Antibody Fv variants against UPF0235 protein E2598_12195

The surface covered by this antibody Fv lay on UPF0235 protein E2598_12195 from Sphingomonadales. It comprised a stretch of β-strands, parts of two helices and the C-terminal tail, and it mixed hydrophobic patches with charged and polar side chains. All structures and outcomes were computed rather than measured, with binding predicted from a model's assessment of the interface.

Target sequence: MTPTFWRTDGEDALLAIRLTPRSAKEQISGLWQDEKGAVWLQVQVRAVPEKGRANDALLRLLAKALHIPAKTMKLDSGDTSRLKRVRLIGKAQEVADLTKEWMKDDNGQAD

Starting design: VH: QVQLQESGPGLVKPSQTLSLTCSFSGFSLSNLLTGIGWIRQPSGKGLEWLAYINSDGDPDYNPSLKSRLTISKDTSKNQVSLKITSVTAADTAVYFCARSFLPALNYWGQGTLVTVSS VL: DIQMTQSTSSLSASVGDRVTITCRASQRIDNNLAWYQQKPGKAVKLLIYYTNLLRSGVPSRFSGSGSGTDYTLTISSLQQEDFATYFCQQLYSIPRTFGQGTKLEIK

In silico complex, binder last:
Amino acid sequence: MTPTFWRTDGEDALLAIRLTPRSAKEQISGLWQDEKGAVWLQVQVRAVPEKGRANDALLRLLAKALHIPAKTMKLDSGDTSRLKRVRLIGKAQEVADLTKEWMKDDNGQAD
Amino acid sequence: QVQLQESGPGLVKPSQTLSLTCSFSGFSLSNLLTGIGWIRQPSGKGLEWLAYINSDGDPDYNPSLKSRLTISKDTSKNQVSLKITSVTAADTAVYFCARSFLPALNYWGQGTLVTVSS
Amino acid sequence: DIQMTQSTSSLSASVGDRVTITCRASQRIDNNLAWYQQKPGKAVKLLIYYTNLLRSGVPSRFSGSGSGTDYTLTISSLQQEDFATYFCQQLYSIPRTFGQGTKLEIK
């Protein structure tokens, strides 16, 4: 079973994000699995974790990485936490299509 | 089908520049989650991570080798290159390129042997 | 740099055995650990990433566990085709260092 950092909620996509602020480099750096087995996308931003700056940098980075407009994104939870849920309004199908392409490449090619 | 293949000179003399090319198919460098890494393995020894590049083109290098390494991509050719300057016998190894995804290395090439010898 | 130590360089076992290979990081890596299998003449194969996430197509007899600095790869019932060298790799920071490998030999 391929783990996923996102799920659908109606027509929306909900992404589980583990954010690291004050990083030397902005990137999507991997996955992290918590103690309950939930999988989070690790994201690094340069911005400090103050006055919503890291949250704003996160949304800009995700918009660039996914080619989905930042205006369709909002923070559903984790405003002051490194563990965040980001909602992509009306974008469930777009995220599904992107992850199908990524997951096909990550399936290891069954022999 | 994801495939990667390394090509290189086989034999390089000390102090010269080693140039390697990774040609890949079955995917492209189209998002920040996917990239190409270079790894080497001296005979009978372990694996050493060298460099990484993704669609953003801002490379990561092993700091112990950074002054001698250059990684670059040619997206139109589905190729990634690695150059290592001022080689010595210590650079003799099998060199692998690999597809990185969330940075685990999920597809590897077969490797190409490079020998540094007078 | 984060050092990855596989304390056993070589391990002999029989088909059907339960085998555990260990990997220790010099600092906490927050479960950012992958396991690879290397066989002569074959491409290196990713088995497990992020401690316990099995790659699609890898047999279910392979499993991973651990946290903090201590991680394990377990093969629950060793098969003839599992003869190989196994490497761990930390994915937490640059350089993304590997353990030195554990060669699994079928007795």
């Amino acid at each position: 079973m391929t783990p996923t950092f996102w799920r659908t909620d109606g027509e929306d996509a909900l992404l589980a994000i583990r954010l690291t602020p004050r990083s030397a480099k902005e990137q999507i750096s991997g996955l992290w699995q918590d103690e309950k087995g939930a999988v989070w996308l690790q994201v690094q931003v340069r911005a400090v974790p103050e006055k919503g700056r890291a949250n704003d940098a996160l949304l800009r980075l995700l918009a660039k990485a996914l080619h989905i407009p930042a205006k369709t994104m909002k923070l559903d939870s984790g405003d002051t936490s490194r563990l965040k849920r980001v909602r992509l309004i009306g974008k469930a199908q777009e995220v599904a299509d992107l992850t199908k392409e990524w997951m096909k490449d990550d399936n290891g090619q069954a022999d | 089908q994801v495939q990667l293949q390394e090509s290189g000179p086989g034999l390089v003399k000390p102090s010269q520049t080693l140039s390697l090319t990774c040609s890949f198919s079955g995917f492209s460098l189209s998002n920040l989650l996917t990239g190409i890494g270079w790894i080497r393995q001296p005979s009978g020894k372990g694996l050493e991570w060298l460099a990484y590049i993704n669609s953003d083109g801002d490379p990561d290098y092993n700091p112990s080798l950074k002054s001698r390494l250059t990684i670059s991509k040619d997206t139109s050719k589905n190729q990634v290159s690695l150059k290592i300057t001022s080689v010595t016998a210590a650079d003799t190894a099998v060199y692998f390129c690999a597809r990185s995804f969330l940075p685990a290395l999920n597809y590897w090439g077969q490797g190409t042997l490079v020998t540094v010898s007078s | 740099d984060i050092q990855m130590t596989q304390s056993t360089s070589s391990l002999s076992a029989s088909v059907g055995d339960r085998v555990t290979i260990t990997c220790r990081a010099s600092q906490r890596i927050d479960n950012n650990l992958a396991w690879y299998q290397q066989k002569p003449g074959k491409a290196v194969k990713l088995l497990i990433y992020y401690t316990n996430l099995l790659r699609s197509g890898v047999p279910s007899r392979f499993s991973g566990s651990g946290s903090g600095t201590d991680y394990t790869l377990t093969i629950s019932s060793l098969q003839q085709e599992d003869f190989a060298t196994y490497f761990c790799q930390q994915l937490y920071s640059i350089p993304r260092t590997f353990g030195q490998g554990t060669k699994l030999e079928i007795k």

Residues were numbered sequentially along each chain, without an antibody numbering scheme. Binder residues are marked VH or VL. Each mutant was made from, and compared with, the best design so far, called the incumbent.

VH F101W ranked lower than the starting design. The phenylalanine, in CDR-H3, had rested against target W102, an aromatic residue in the helix preceding the tail. With tryptophan there, the model found no reliable binding arrangement. The larger ring system may have been too bulky for the space beside the target's own tryptophan.

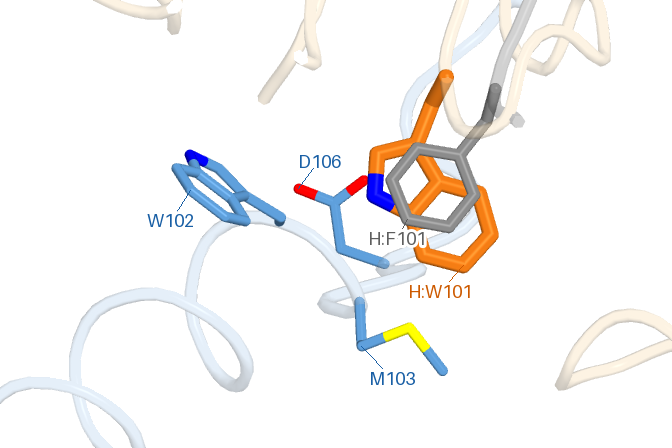
VH F101W near target W102, M103 and D106, with the old side chain in gray, the new one in orange and target residues in blue. Only one of the repeated predictions is pictured each time, with dashes for its possible hydrogen bonds; the text follows the consensus of the predictions, so the two can differ.

VH D60W was predicted to be harmful. This CDR-H2 aspartate had formed a salt bridge with K25 in a target loop, and the mutant could not be placed with confidence. Tryptophan both removed the complementary charge and added considerable bulk, and either change could have been responsible.

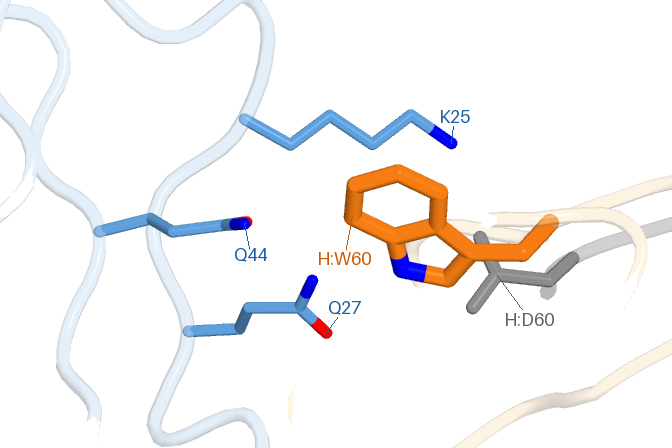
VH D60W with target K25, Q27 and Q44.

The calculation disfavored VH D56G. Also in CDR-H2, the aspartate had paired with K64 on a target helix, whereas the glycine mutant gave no dependable pose. Glycine has no side chain to offer a lysine, and its extra backbone freedom may also have loosened the loop.

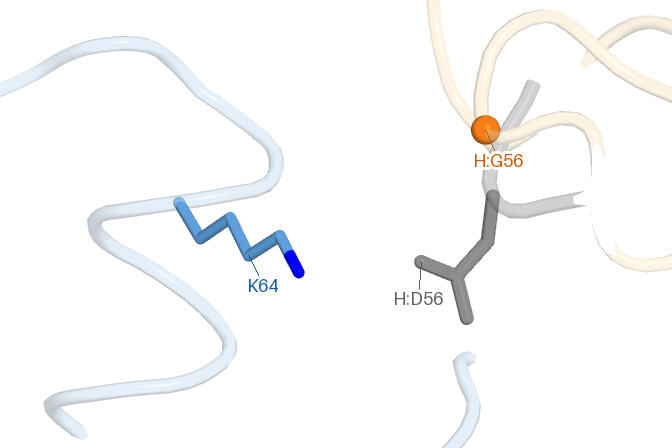
VH D56G beside target K64.

VL N31S was predicted to be harmless, ranking about level with the incumbent. The CDR-L1 asparagine had made no consistent contact with the target, and serine only grazed target W32. Exchanging one small polar side chain for another at the rim apparently mattered little, and the starting design was retained.

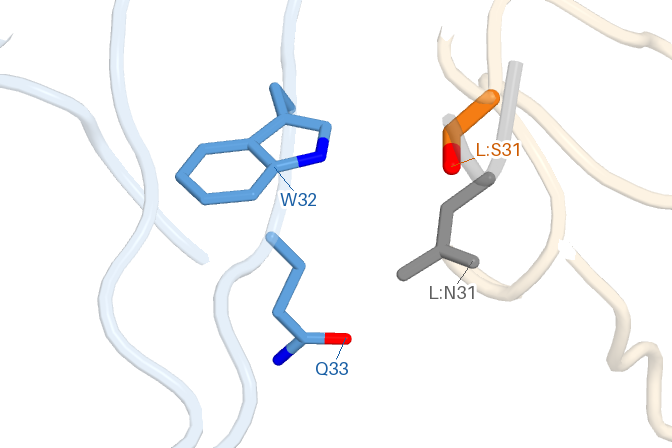
VL N31S with target W32 and Q33.

VL D30E left the ranking essentially unchanged. Aspartate at this CDR-L1 position had brushed target R18 and W32, while the longer glutamate reached far enough to form a salt bridge with that arginine. The cost of desolvating the charges and ordering a flexible side chain may have offset the attraction. The mutation was not carried forward.

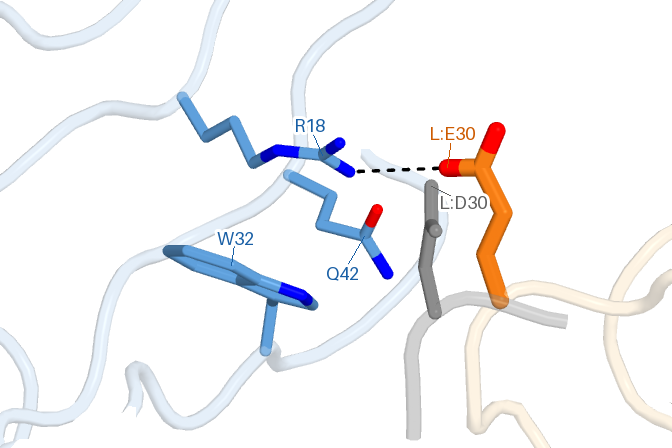
VL D30E with target R18, W32 and Q42.

The VH L102T mutant was expected to be a weaker binder. The CDR-H3 leucine had lain across G30, L31 and L41 on the target's strands, and with threonine the pose became uncertain. A shorter, partly polar side chain was probably a poor cover for this nonpolar patch, where the target glycine left room for a protruding leucine.

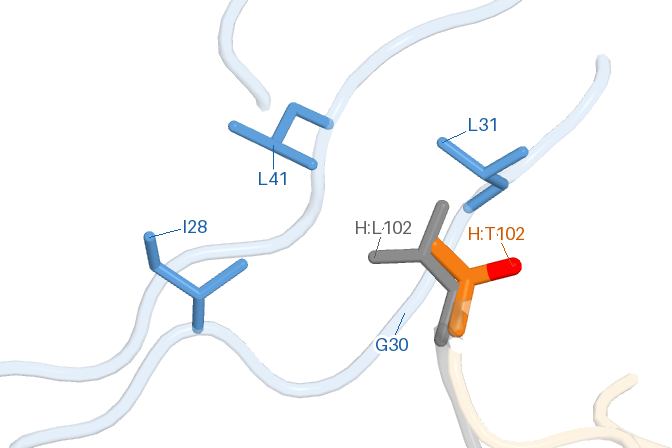
VH L102T with target I28, G30, L31 and L41.

VL N31T ranked higher and became the incumbent. Where asparagine had lacked a steady partner, threonine made glancing contact with target Q33. So light a contact did not explain the gain. Because serine had made no difference here, a hydroxyl alone seemed insufficient, and threonine's branched shape may have helped to settle CDR-L1.

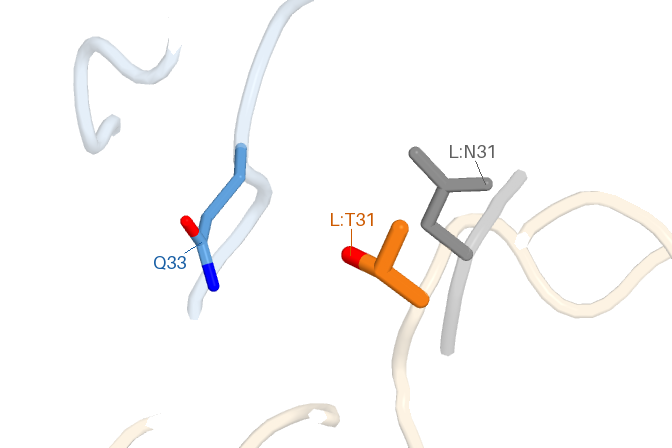
VL N31T beside target Q33.

VL T31H was less likely to bind, by the model, than the new incumbent. Histidine skimmed target Q33 much as threonine had, but VH L102 lost its packing against target L41. The bulkier ring may have altered how the Fv sat on the strands, at a cost to the hydrophobic contact made by the other chain. Threonine was kept.

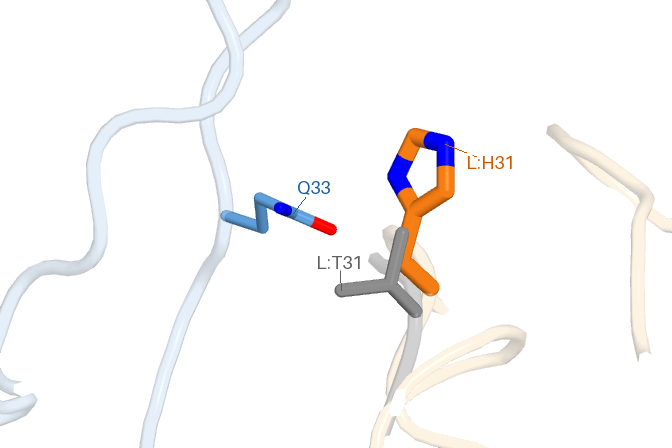
VL T31H beside target Q33.

The calculation was indifferent to VH S28T. Neither serine nor threonine at this CDR-H1 position engaged the target consistently, so the added methyl group presumably had nothing to act on. The incumbent stayed as it was.

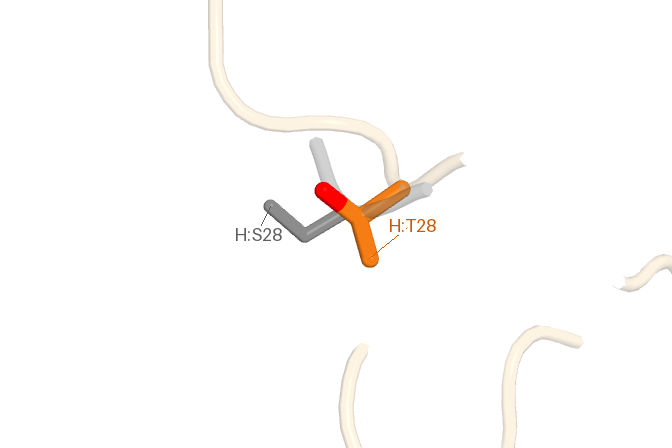
VH S28T, with no target residue close enough to be drawn.

VH N31D was strongly disfavored by the calculation. The CDR-H1 asparagine had packed against target W102, and no trustworthy pose emerged for its replacement. Aspartate is almost the same size and shape as asparagine, which suggested a chemical cause. Burying a negative charge against the tryptophan was probably costly, and loss of the amide's ability to donate hydrogen bonds may have contributed.

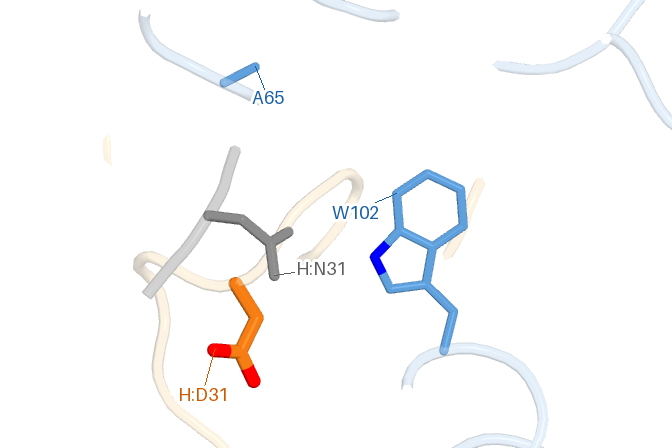
VH N31D with target A65 and W102.

VH P103N was predicted to be helpful and joined VL N31T in the incumbent. Proline had been only lightly in contact with target S29 and G30, whereas asparagine hydrogen-bonded to the backbone of target S29. Elsewhere, VH N106 gained a hydrogen bond to the backbone of target M103 and VL S56 came to rest on target D105, while VL Y50 lost its bond to the backbone of target L31. An amide suits the exposed backbone of a strand, although freeing CDR-H3 from proline's constraint may also have mattered.

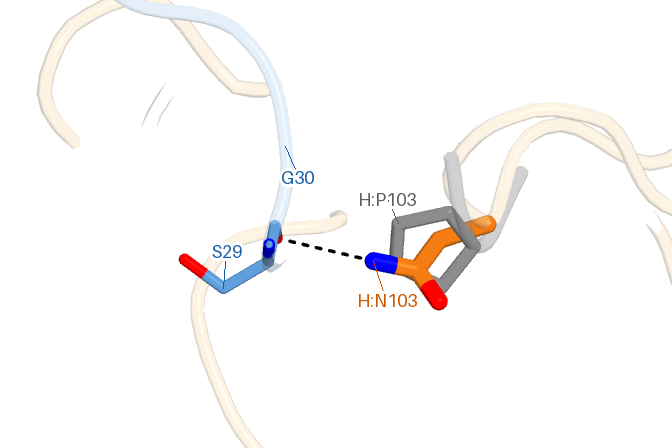
VH P103N with target S29 and G30.

VH N106D ranked lower and was set aside. The CDR-H3 asparagine's hydrogen bond to the backbone of target M103 gave way to a marginal contact between aspartate and target W102, and the pose shifted. VH V2 and VH R99 both lost their packing against target K104. A new main-chain hydrogen bond between VH L32 and target A65, and packing of VL L53 on target V39, evidently did not compensate. If the amide had been donating to a backbone carbonyl, a carboxylate could not have taken its place.

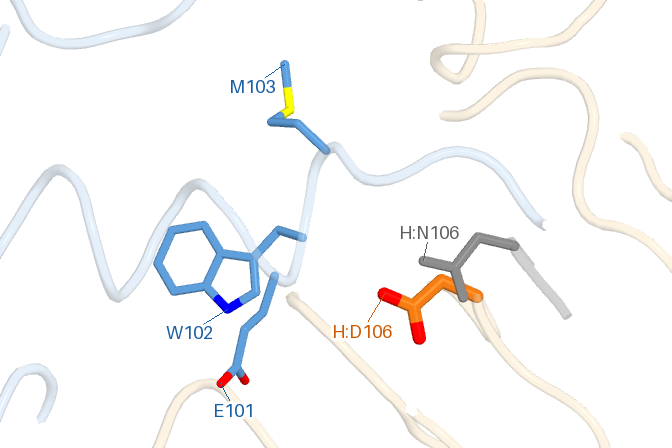
VH N106D with target E101, W102 and M103.

VL N32S was favored by the calculation and was carried forward with VL N31T and VH P103N. This CDR-L1 asparagine had hydrogen-bonded to target Q42 in the starting design, but by this stage it only grazed target L31 and Q42. Serine did the same, so the contacts offered no explanation. A smaller side chain may simply have fitted more easily against the strands.

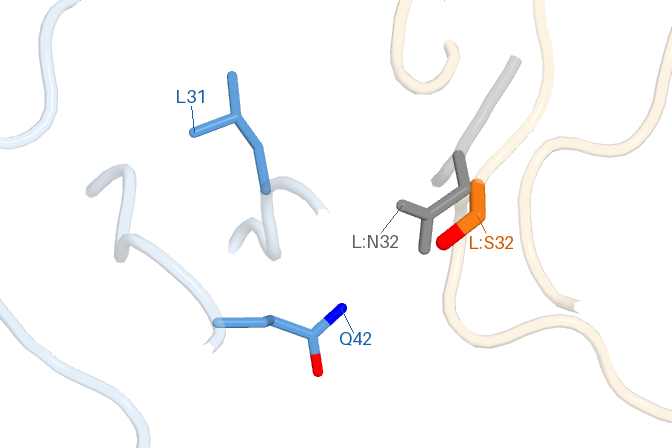
VL N32S with target L31 and Q42.

With VH L33K, the Fv was expected to be a weaker binder. The CDR-H1 leucine had nestled against target I28 and W102, whereas lysine hydrogen-bonded to target Q27. Neighboring VH L32 took over the packing on target I28 and W102 but left target K64. Hydrogen bonds from the VH S30 backbone to target H67, and from VH R99 to the backbone of target E101, were also lost. The charged side chain appeared ill suited to this hydrophobic site, and leucine was retained.

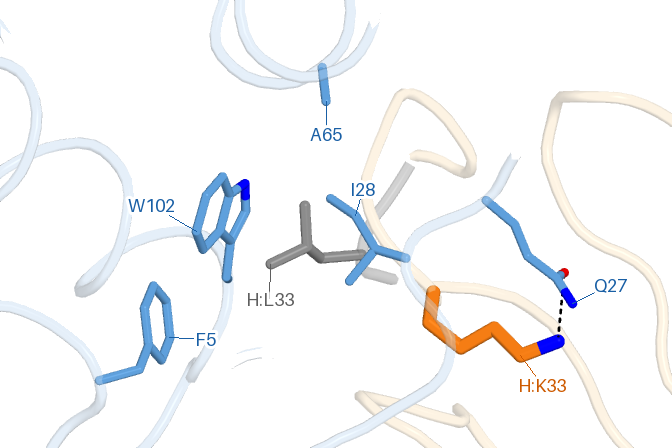
VH L33K with target F5, Q27, I28, A65 and W102.

VL S32R was predicted to be harmful. In place of serine's faint contacts with target L31 and Q42, arginine hydrogen-bonded to that glutamine but brought its positive charge close to target R18. The salt bridge between VH D58 and target K25 disappeared, as did the hydrogen bond between the VL Y50 backbone and target Q33. Repulsion and added bulk probably outweighed the new bond, and serine stayed.

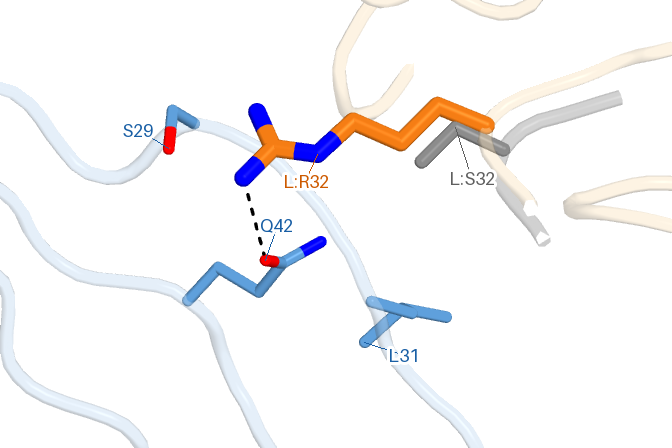
VL S32R with target S29, L31 and Q42.

The best design overall carried VH P103N, VL N31T and VL N32S. It ranked far higher than the starting design, and its interface was predicted with moderate confidence.

Final design: VH: QVQLQESGPGLVKPSQTLSLTCSFSGFSLSNLLTGIGWIRQPSGKGLEWLAYINSDGDPDYNPSLKSRLTISKDTSKNQVSLKITSVTAADTAVYFCARSFLNALNYWGQGTLVTVSS VL: DIQMTQSTSSLSASVGDRVTITCRASQRIDTSLAWYQQKPGKAVKLLIYYTNLLRSGVPSRFSGSGSGTDYTLTISSLQQEDFATYFCQQLYSIPRTFGQGTKLEIK

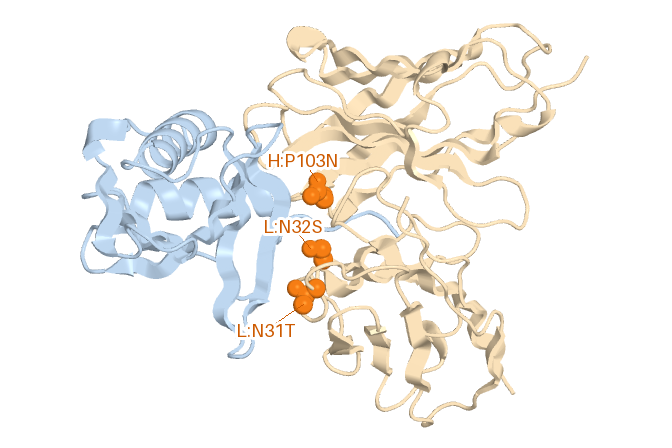
The whole final complex, with the target in pale blue, the binder in pale orange and side chains that differ from the start as orange spheres.

Taken together, the predictions favored a binder that covered two hydrophobic areas with uncharged, closely fitting side chains. Target W102 was surrounded by VH N31, L33, T34 and F101, with a neutral amide preferred at VH 31, leucine at VH 33 and phenylalanine over tryptophan at VH 101. The strand patch of target G30, L31 and L41 was better served by leucine than threonine at VH 102. Beside these areas, the model favored asparagines at VH 103 and 106, which bonded to the target backbone at S29 and M103, while VH R99 and Y107 engaged the backbone where the helix ran into the tail.

Around the rim, the predictions favored keeping CDR-H2 acidic. VH D58 and D60 paired with target K25 in the final design, and aspartate was preferred to glycine at VH 56, although its initial salt bridge with target K64 was not among the final contacts. In CDR-L1, either acidic residue served at VL 30 near target R18, and small polar residues ranked best next to it, specifically threonine at VL 31 and serine at VL 32. The changes to avoid, by the model, were new charges beside target W102, above all aspartate at VH 31, along with positive charge near target R18 and bulky residues at VL 31 or 32. An added salt bridge or hydrogen bond did not by itself raise predicted binding, particularly when existing contacts were lost in exchange.